# Designing an antibody Fv against Deinococcus 4a-hydroxytetrahydrobiopterin dehydratase

Target sequence: MSYDPRMAYDPSRLLSDGDVQARKAPGWWGDDGRLWREYTFDTYKSGVEFAVKVAAQAEAQNHHPDILIGYRKVKVSYFTHDAGGITDLDIAGSAAVNALYGE

Starting binder: VH: EVQLVQSGAEVKKPGESLNISCKASGYTFTKHLLAWVRQLPGKGLEWMGIINPKNSQTRYSPSFQGQVTISADKSISTAYLQWRSLKASDSAVYYCARGPSDEDDDGLWGRGTLVTVSS VL: QSVLTQPPSVSGAPGQRVTISCAGSSSNSLGPYVVYWYQQLPGTAPKLLIYGNDKRPSGVPDRFSGSKSGTSASLAITGLQAEDEADYYCQSYDPSRGGHGVFGTGTKVTVL

Computed backbone of the complex, before any changes:
């Protein structure tokens, strides 16, 4: 796996609403029991290329967001199904996707 | 006061059913996962499984999958560990536990429920 | 079934340092998963000593410290005291089936 061995991923710990708000990556929303962001692009094709990069990263991390490809927009949503809520892995995912976008 | 209060000791026979409980107080029950842990006499700790009390989603260690049922009643802030048919090898102390949170960095453990299964 | 291996026992004189290792099998390294440490005094429920690999709850003395590397974790007890005589367990997660919990085999600490 491509996980940082110093990570403290805890699949049995749900983050509180306050912890999600304090720790989510910039531009992300922590509402409706999910952690999500919509990214914008100059072309439809660059959005699709971004989505492919997000998917490749998700495979490497074995933690998969929902990816919705719209016209020049891509929405990425994280949720830890095995825990039934938001965990540290979702927070890490939000930061990693921002990095793919160049932030 | 933040605590987990477990039901009292049980003396049962093989083949009998059992449902032991863990009542949470002093924190919001539905915001934290709750785990069950077995300790056989003179042995170490064994992770059995965990429940999200908000939606009743569970995960079990492979050794315990199909052997016990973990459930919760969020209306009374109580989690349960249930056997349909006890075996002598189920004689142990059973703990419920909750990990630390961003408001409370102490872990939280019940005192344990001693279950004795003998003929 | 996953096992985290700890030495069965360690001992030290009062004031000394002891360390307790916690190692996954070669095929089930600790990976990205958090490591917890627990103390169990005789006849009592376990108590949390370390969470988040290396963090201490308030009320746990700073002579207890945790660390984690890619394949193992360690608990150190410095300034060993008689009341530290107890069983110690690490806990982490097995990646199979979404990361179910796994305790270490346990270590008895004896104060000489």
């Amino acid at each position: 796996m491509s996980y940082d061995p110093r990570m403290a991923y805890d699949p049995s710990r749900l983050l509180s609403d306050g912890d999600v708000q304090a720790r989510k990556a910039p531009g992300w929303w922590g509402d409706d029991g999910r952690l999500w962001r919509e990214y914008t692009f100059d072309t439809y094709k660059s959005g699709v290329e971004f989505a492919v990069k997000v998917a490749a990263q998700a495979e490497a991390q074995n933690h998969h967001p929902d990816i919705l490809i719209g016209y020049r927009k891509v929405k990425v949503s994280y949720f830890t199904h095995d825990a039934g809520g938001i965990t540290d892995l979702d927070i890490a995912g939000s930061a990693a996707v921002n990095a793919l976008y160049g932030e | 006061e933040v605590q987990l209060v477990q039901s009292g000791a049980e003396v049962k026979k093989p083949g009998e059913s059992l449902n032991i409980s863990c009542k949470a107080s002093g924190y919001t029950f539905t915001k934290h996962l709750l785990a069950w842990v077995r300790q056989l006499p003179g042995k170490g700790l064994e992770w059995m499984g965990i429940i999200n009390p908000k939606n009743s989603q569970t995960r079990y260690s492979p050794s315990f999958q199909g052997q016990v049922t973990i459930s919760a009643d969020k209306s009374i802030s109580t989690a349960y560990l249930q056997w349909r048919s006890l075996k002598a090898s189920d004689s142990a102390v059973y703990y419920c536990a909750r990990g630390p949170s961003d408001e409370d960095d102490d872990g939280l453990w019940g005192r344990g429920t001693l279950v004795t299964v003998s003929s | 079934q996953s096992v985290l291996t700890q030495p069965p026992s360690v001992s030290g004189a009062p004031g000394q340092r002891v360390t307790i290792s916690c190692a996954g099998s070669s095929s089930n390294s600790l990976g990205p998963y958090v490591v917890y440490w627990y103390q169990q005094l005789p006849g009592t429920a376990p108590k949390l000593l370390i969470y988040g690999n290396d963090k201490r709850p308030s009320g746990v003395p700073d002579r207890f410290s945790g660390s984690k590397s890619g394949t193992s974790a360690s608990l150190a007890i410095t300034g060993l005291q008689a009341e530290d005589e107890a069983d110690y367990y690490c806990q982490s997660y097995d990646p199979s089936r979404g990361g179910h919990g796994v305790f270490g085999t346990g270590t008895k600490v004896t104060v000489l």

The site on the dehydratase centres on a loop from Ala8 to Ser16, with neighbouring patches around Asp19, Asn62 and His81 to Leu89. Binder residues are marked HC (heavy chain) or LC (light chain), and unmarked residues are the target's. Numbering is sequential along each chain.

All structures and binding changes here come from computational prediction, not measurement. Each variant is compared with the parent sequence, the best design up to that point.

## Variant 1

HC Pro100 only grazes Arg13. Is glutamine in its place an upgrade or a downgrade?

Result: Neither; the prediction is a sideways move, and the parent sequence stays. The glutamine rests against Arg13, but hydrogen bonds form and break elsewhere, perhaps cancelling out.

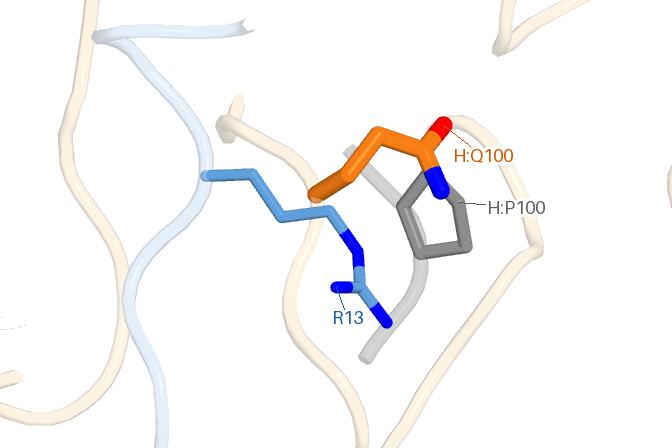
Glutamine in place of HC Pro100 near Arg13, with the old side chain gray, the new one orange and the target blue. Each close-up shows one of several predicted models, with close polar atoms joined by dashes; a bond that most other predictions lack is treated as absent in the text.

## Variant 2

HC Gln57 hydrogen-bonds to the backbone of His81 and Gly84, while LC Gly99 scarcely reaches Pro11. How would binding shift with isoleucine in place of HC Gln57 and histidine in place of LC Gly99?

Result: It is predicted to strengthen, and both swaps carry forward. The isoleucine lies against Gly84, whose backbone gains a hydrogen bond from HC Asn55. The histidine meets Pro11 and Leu89. Covering more nonpolar surface may outweigh the glutamine's lost bonds.

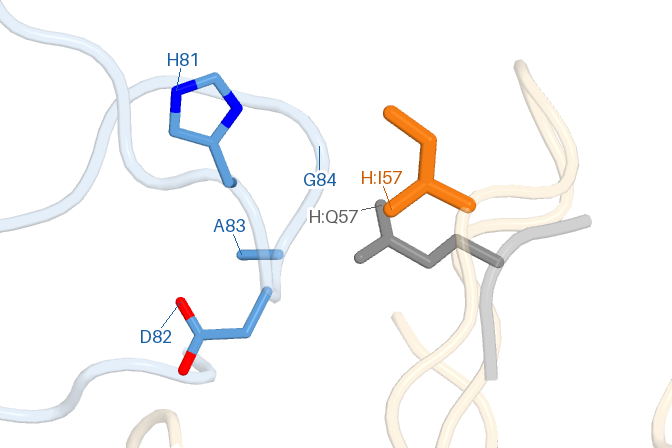
Isoleucine in place of HC Gln57, near His81 to Gly84.

## Variant 3

LC Tyr33 and LC Tyr93 both lean on Pro11, and the latter also touches and hydrogen-bonds to Ser12. Is threonine in place of each positive, negative or null for affinity?

Result: Negative, as modelled, so the parent sequence stands. No reliable bound arrangement emerges. Threonine may be too short to replace the rings around Pro11.

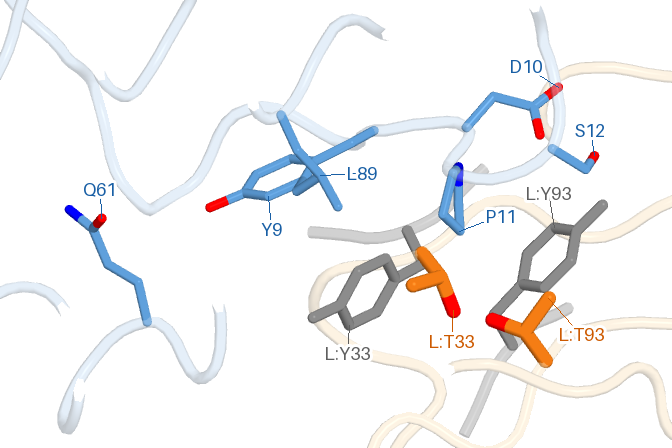
Threonine in place of LC Tyr33 and LC Tyr93, near Tyr9 to Ser12.

## Variant 4

HC Arg59 touches Asp82. LC Val34 lies along Ala8 to Asp10, bonding backbone to backbone with Tyr9. Do lysine in place of HC Arg59 and isoleucine in place of LC Val34 give a better, worse or equivalent binder?

Result: Equivalent, by prediction, and neither is kept. Lysine makes a salt bridge with Asp82, and isoleucine repeats valine's contacts. Both swaps conserve side-chain character, which probably limits their effect.

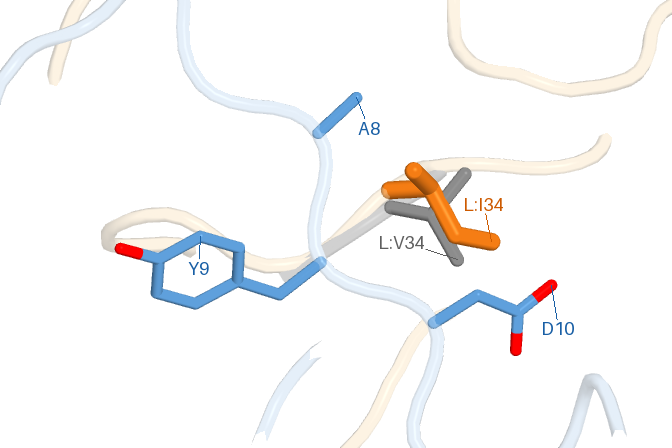
Isoleucine in place of LC Val34, near Ala8, Tyr9 and Asp10.

## Variant 5

HC Leu33 contacts Ser12, Leu14 and Ala83. HC Asp102 hydrogen-bonds to Leu14 and Ser16, close to the similarly charged Asp19. Do tyrosine in place of HC Leu33 and glycine in place of HC Asp102 improve, impair or maintain binding?

Result: They are expected to impair it and are dropped. Tyrosine adds contact with Arg13 and a hydrogen bond to Ala83's backbone, but glycine merely brushes Arg13. The aspartate's lost bonds or the ring's bulk could be responsible.

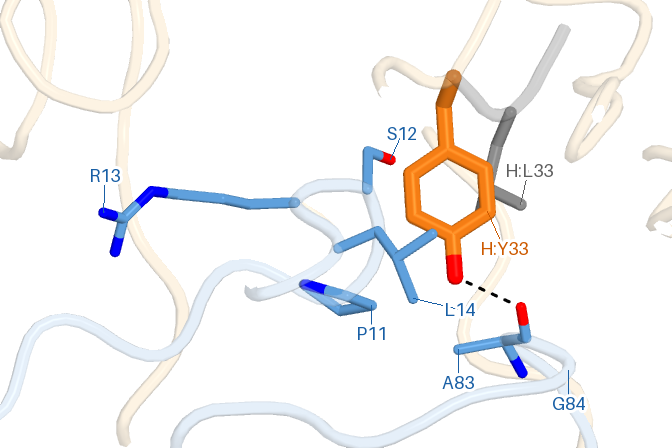
Tyrosine in place of HC Leu33, near Ser12, Arg13, Leu14 and Ala83.

## Variant 6

LC Val34 lines Ala8 to Asp10, and LC Tyr93 sits against Pro11 and bonds to Ser12. Do aspartate in place of LC Val34 and phenylalanine in place of LC Tyr93 strengthen binding?

Result: Yes, computed binding strengthens, giving a new parent sequence. The aspartate adds a hydrogen bond to Tyr9's backbone, despite the negative Asp10 and Asp88 nearby. Phenylalanine covers Asp10 to Ser12, suggesting that the hydroxyl is dispensable. New salt bridges may also help: HC Arg59 with Asp82, and HC Asp102 with Arg13 and Arg23.

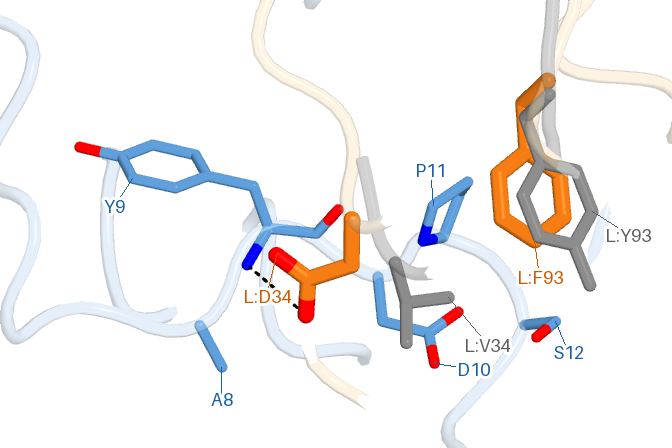
Aspartate in place of LC Val34 and phenylalanine in place of LC Tyr93, near Ala8 to Ser12.

## Variant 7

LC Phe93 spans Asp10, Pro11 and Ser12. Is serine in its place an upgrade or a downgrade?

Result: A large predicted downgrade, so phenylalanine stays. The binder cannot be placed with confidence. Since this swap comes alone, it suggests that the ring is a main support of the interface.

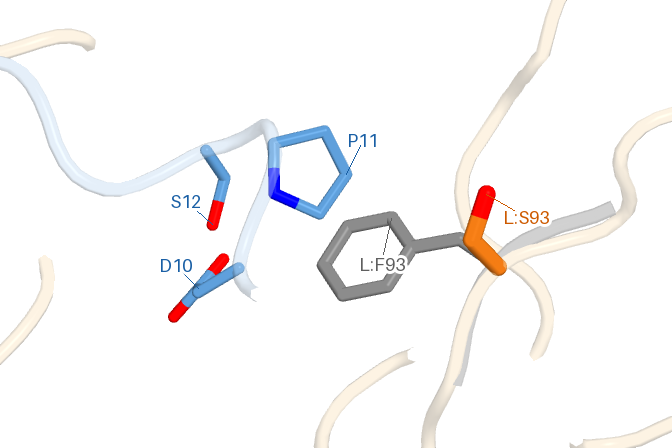
Serine in place of LC Phe93, overlaid on the parent's pose near Asp10 to Ser12.

## Variant 8

HC Asp102 pairs with Arg13 and Arg23 but lies near Asp19 and Asp88. The backbone of LC Pro95 bonds to Asn62. How would binding shift with leucine in place of HC Asp102 and glycine in place of LC Pro95?

Result: Modelled binding strengthens, and both are kept. Leucine nestles among Arg13, Leu15, Asp19 and Arg23. Glycine only skims Asn62, though other LC contacts appear. Added packing and relief of charge repulsion may repay the lost salt bridges, but the swaps cannot be credited separately.

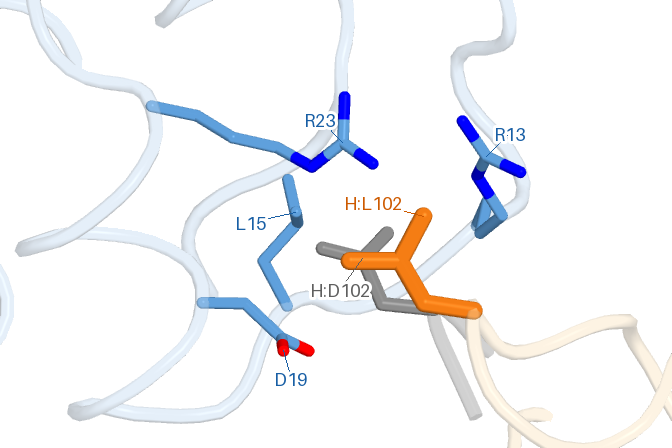
Leucine in place of HC Asp102, near Arg13, Leu15, Asp19 and Arg23.

## Variant 9

HC Leu102 touches Arg13, Leu15, Asp19 and Arg23, while LC Tyr33 meets Pro11 and Leu89. Are proline in place of HC Leu102 and asparagine in place of LC Tyr33 positive, negative or null for affinity?

Result: Strongly negative in the prediction, and both are dropped. There is no trustworthy structure to inspect. Each swap shrinks a packing side chain, and proline may also distort its loop.

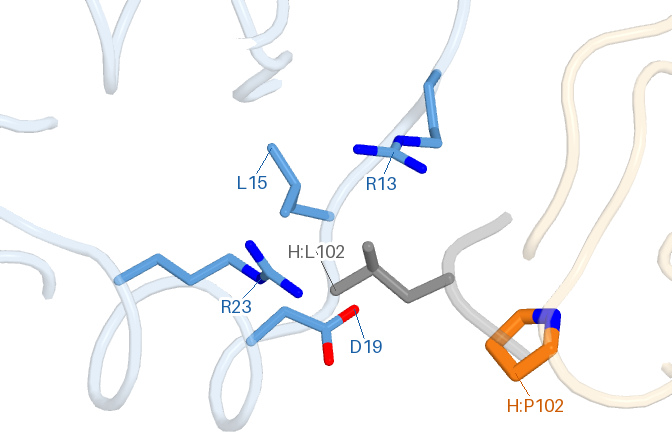
Proline in place of HC Leu102, overlaid on the parent's pose near Arg13, Leu15, Asp19 and Arg23.

## Variant 10

LC Pro32 rests on Gln61. Does leucine in its place make a better, worse or equivalent binder?

Result: A better binder, as computed, and the new parent sequence. Leucine reaches both Gln61 and Tyr9, while LC Tyr33 trades contact with Leu89 for Tyr9. Fuller burial of that target ring may explain the gain.

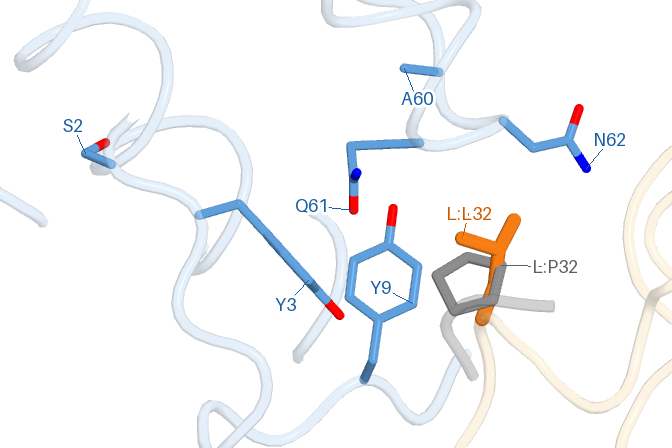
Leucine in place of LC Pro32, near Tyr3, Tyr9 and Gln61.

## Variant 11

LC Gly95 now hydrogen-bonds to Asn62 through its backbone. Does serine in its place improve, impair or maintain binding?

Result: It impairs predicted binding, so glycine stays. Serine keeps the bond and adds packing against Asn62, so the contacts do not explain the loss.

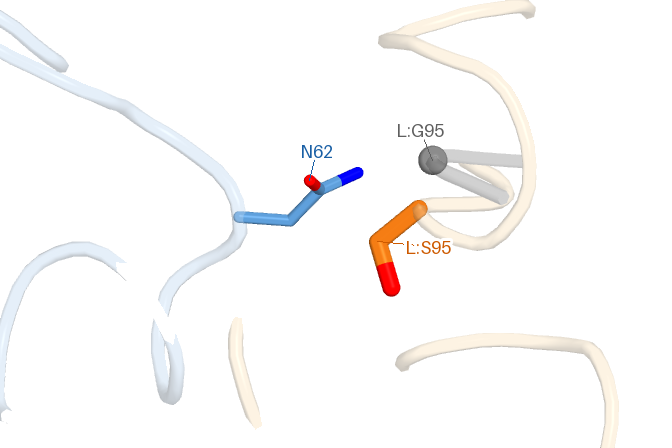
Serine in place of LC Gly95, near Asn62.

## Variant 12

HC Leu33 meets Ser12, Leu14 and Ala83, and HC Pro100 meets Ser12 and Arg13. Do tyrosine in place of HC Leu33 and leucine in place of HC Pro100 strengthen binding?

Result: No, modelled binding gets much weaker, and neither is kept. Tyrosine again bonds to Ala83's backbone, but HC Asn52 loses its own bond there and HC Arg59 loses its salt bridge. The new leucine makes only glancing contact. The ring may be displacing its neighbours, though it is never tested alone.

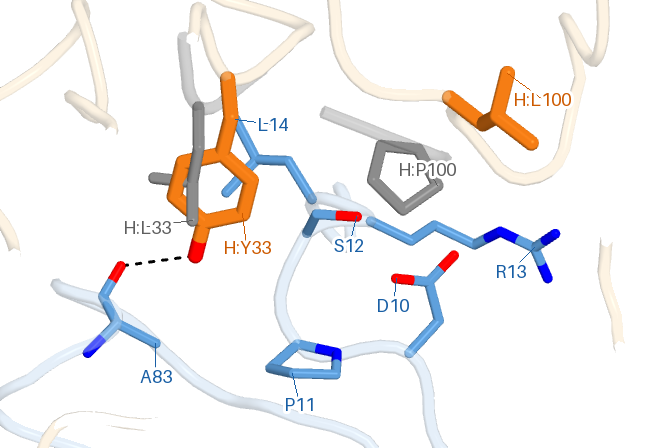
Tyrosine in place of HC Leu33 and leucine in place of HC Pro100, near Ser12 to Leu14 and Ala83.

## Variant 13

HC Ile57 lies against Gly84. Is tyrosine in its place an upgrade or a downgrade?

Result: A steep computed downgrade, so isoleucine remains. Tyrosine additionally reaches Phe79 and His81, but HC Pro100 loses Ser12 and Arg13, and HC Leu102 loses Arg23. The larger ring may lever the heavy chain out of position.

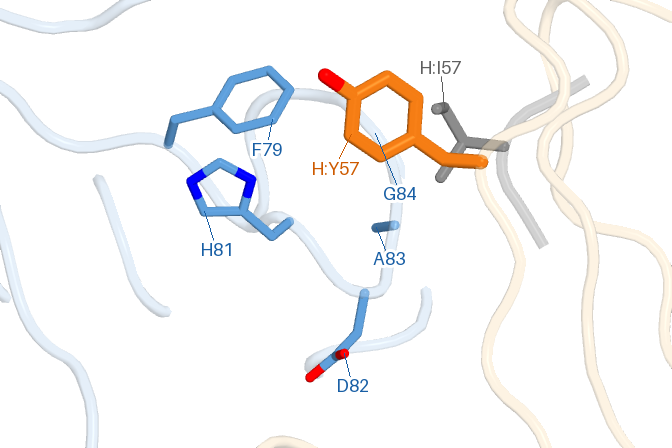
Tyrosine in place of HC Ile57, near Phe79, His81 and Gly84.

## Variant 14

HC Asn55 hydrogen-bonds to Gly84's backbone. LC Tyr33 touches Tyr9 and Pro11 and hydrogen-bonds to Asn62. How would binding shift with leucine in place of HC Asn55 and phenylalanine in place of LC Tyr33?

Result: It is expected to weaken sharply, and the parent sequence stands. Leucine touches Gly84 and phenylalanine touches Pro11 and Leu89, while HC Ile57 and HC Pro100 lose packing. Both hydrogen bonds disappear, suggesting that at least one matters.

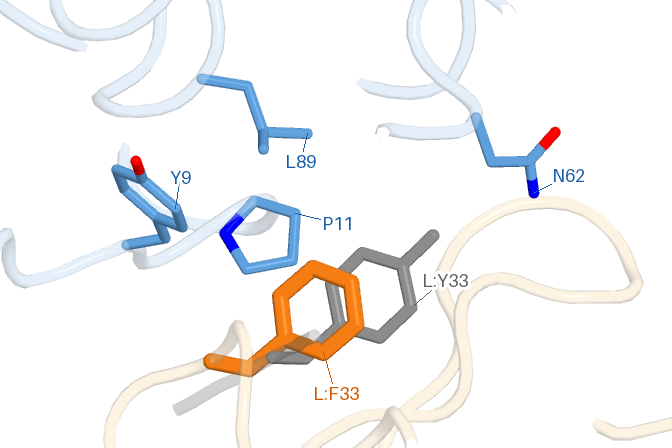
Phenylalanine in place of LC Tyr33, near Tyr9, Pro11, Asn62 and Leu89.

## Variant 15

HC Pro100 sits against Ser12 and Arg13. Is isoleucine in its place positive, negative or null for affinity?

Result: Positive, by prediction, and the swap is kept. Isoleucine packs against Arg13 alone, so the contacts offer no clear reason for the gain.

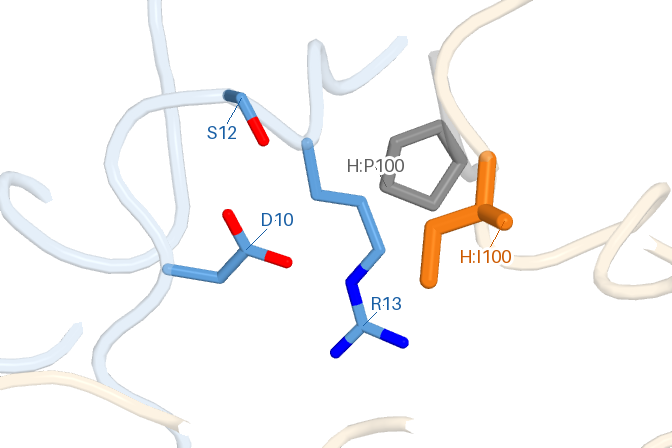
Isoleucine in place of HC Pro100, near Asp10, Ser12 and Arg13.

## Variant 16

HC Ile100 touches Arg13, and LC Leu32 now rests only on Gln61. Do tryptophan in place of HC Ile100 and tyrosine in place of LC Leu32 make a better, worse or equivalent binder?

Result: A far worse binder, as modelled, and both are dropped. Tryptophan adds a hydrogen bond to Asp10, and the new tyrosine reaches Tyr3 and Tyr9. However, LC Tyr33 loses its hold on Tyr9 and Asn62, possibly through crowding.

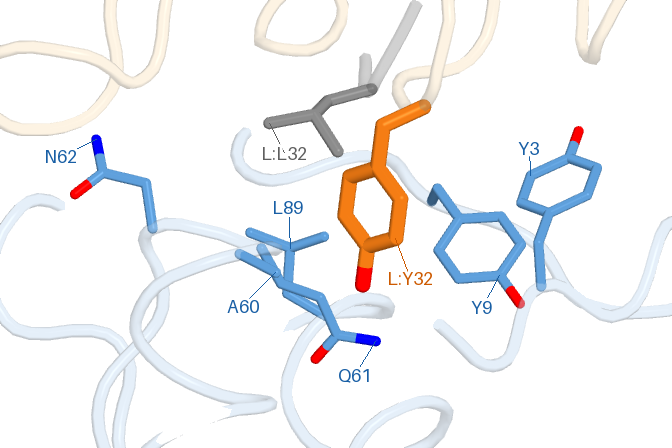
Tyrosine in place of LC Leu32, near Tyr3, Tyr9, Gln61 and Asn62.

## What the target wants

The best design is variant 15, predicted to bind far better than the start. It carries HC Ile57, HC Ile100, HC Leu102, LC Leu32, LC Asp34, LC Phe93, LC Gly95 and LC His99.

Final binder: VH: EVQLVQSGAEVKKPGESLNISCKASGYTFTKHLLAWVRQLPGKGLEWMGIINPKNSITRYSPSFQGQVTISADKSISTAYLQWRSLKASDSAVYYCARGISLEDDDGLWGRGTLVTVSS VL: QSVLTQPPSVSGAPGQRVTISCAGSSSNSLGLYDVYWYQQLPGTAPKLLIYGNDKRPSGVPDRFSGSKSGTSASLAITGLQAEDEADYYCQSFDGSRGHHGVFGTGTKVTVL

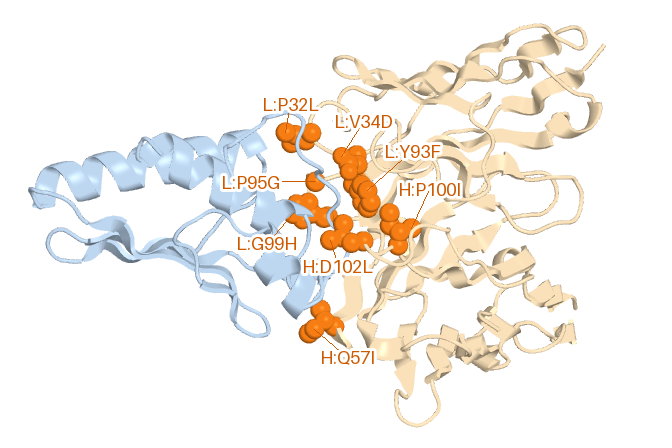
The final complex, with the target pale blue, the binder pale orange and changed side chains as orange spheres.

Around Pro11, the predictions favor rings: phenylalanine at LC 93, tyrosine at LC 33, which also bonds to Asn62, and histidine at LC 99. Only LC 93 is tested alone. They also favor leucine at LC 32 and glycine over serine at LC 95, with LC Asp34 and LC Tyr36 hydrogen-bonding to the target loop.

On the heavy chain, they favor medium aliphatic side chains: HC Ile100 and HC Leu102 by Arg13, HC Leu33 by Leu14, and HC Ile57 by Gly84. Polar partners complete the surface, with HC Asn52 and HC Asn55 bonding to the backbone around Gly84 and HC Arg59 pairing with Asp82.

The predictions argue against small polar replacements for LC Phe93 and against tyrosine at HC 57. Paired swaps also caution against replacing LC Tyr33, shrinking HC 102, or putting large aromatics at HC 33, HC 100 or LC 32, where new local contacts come with losses elsewhere.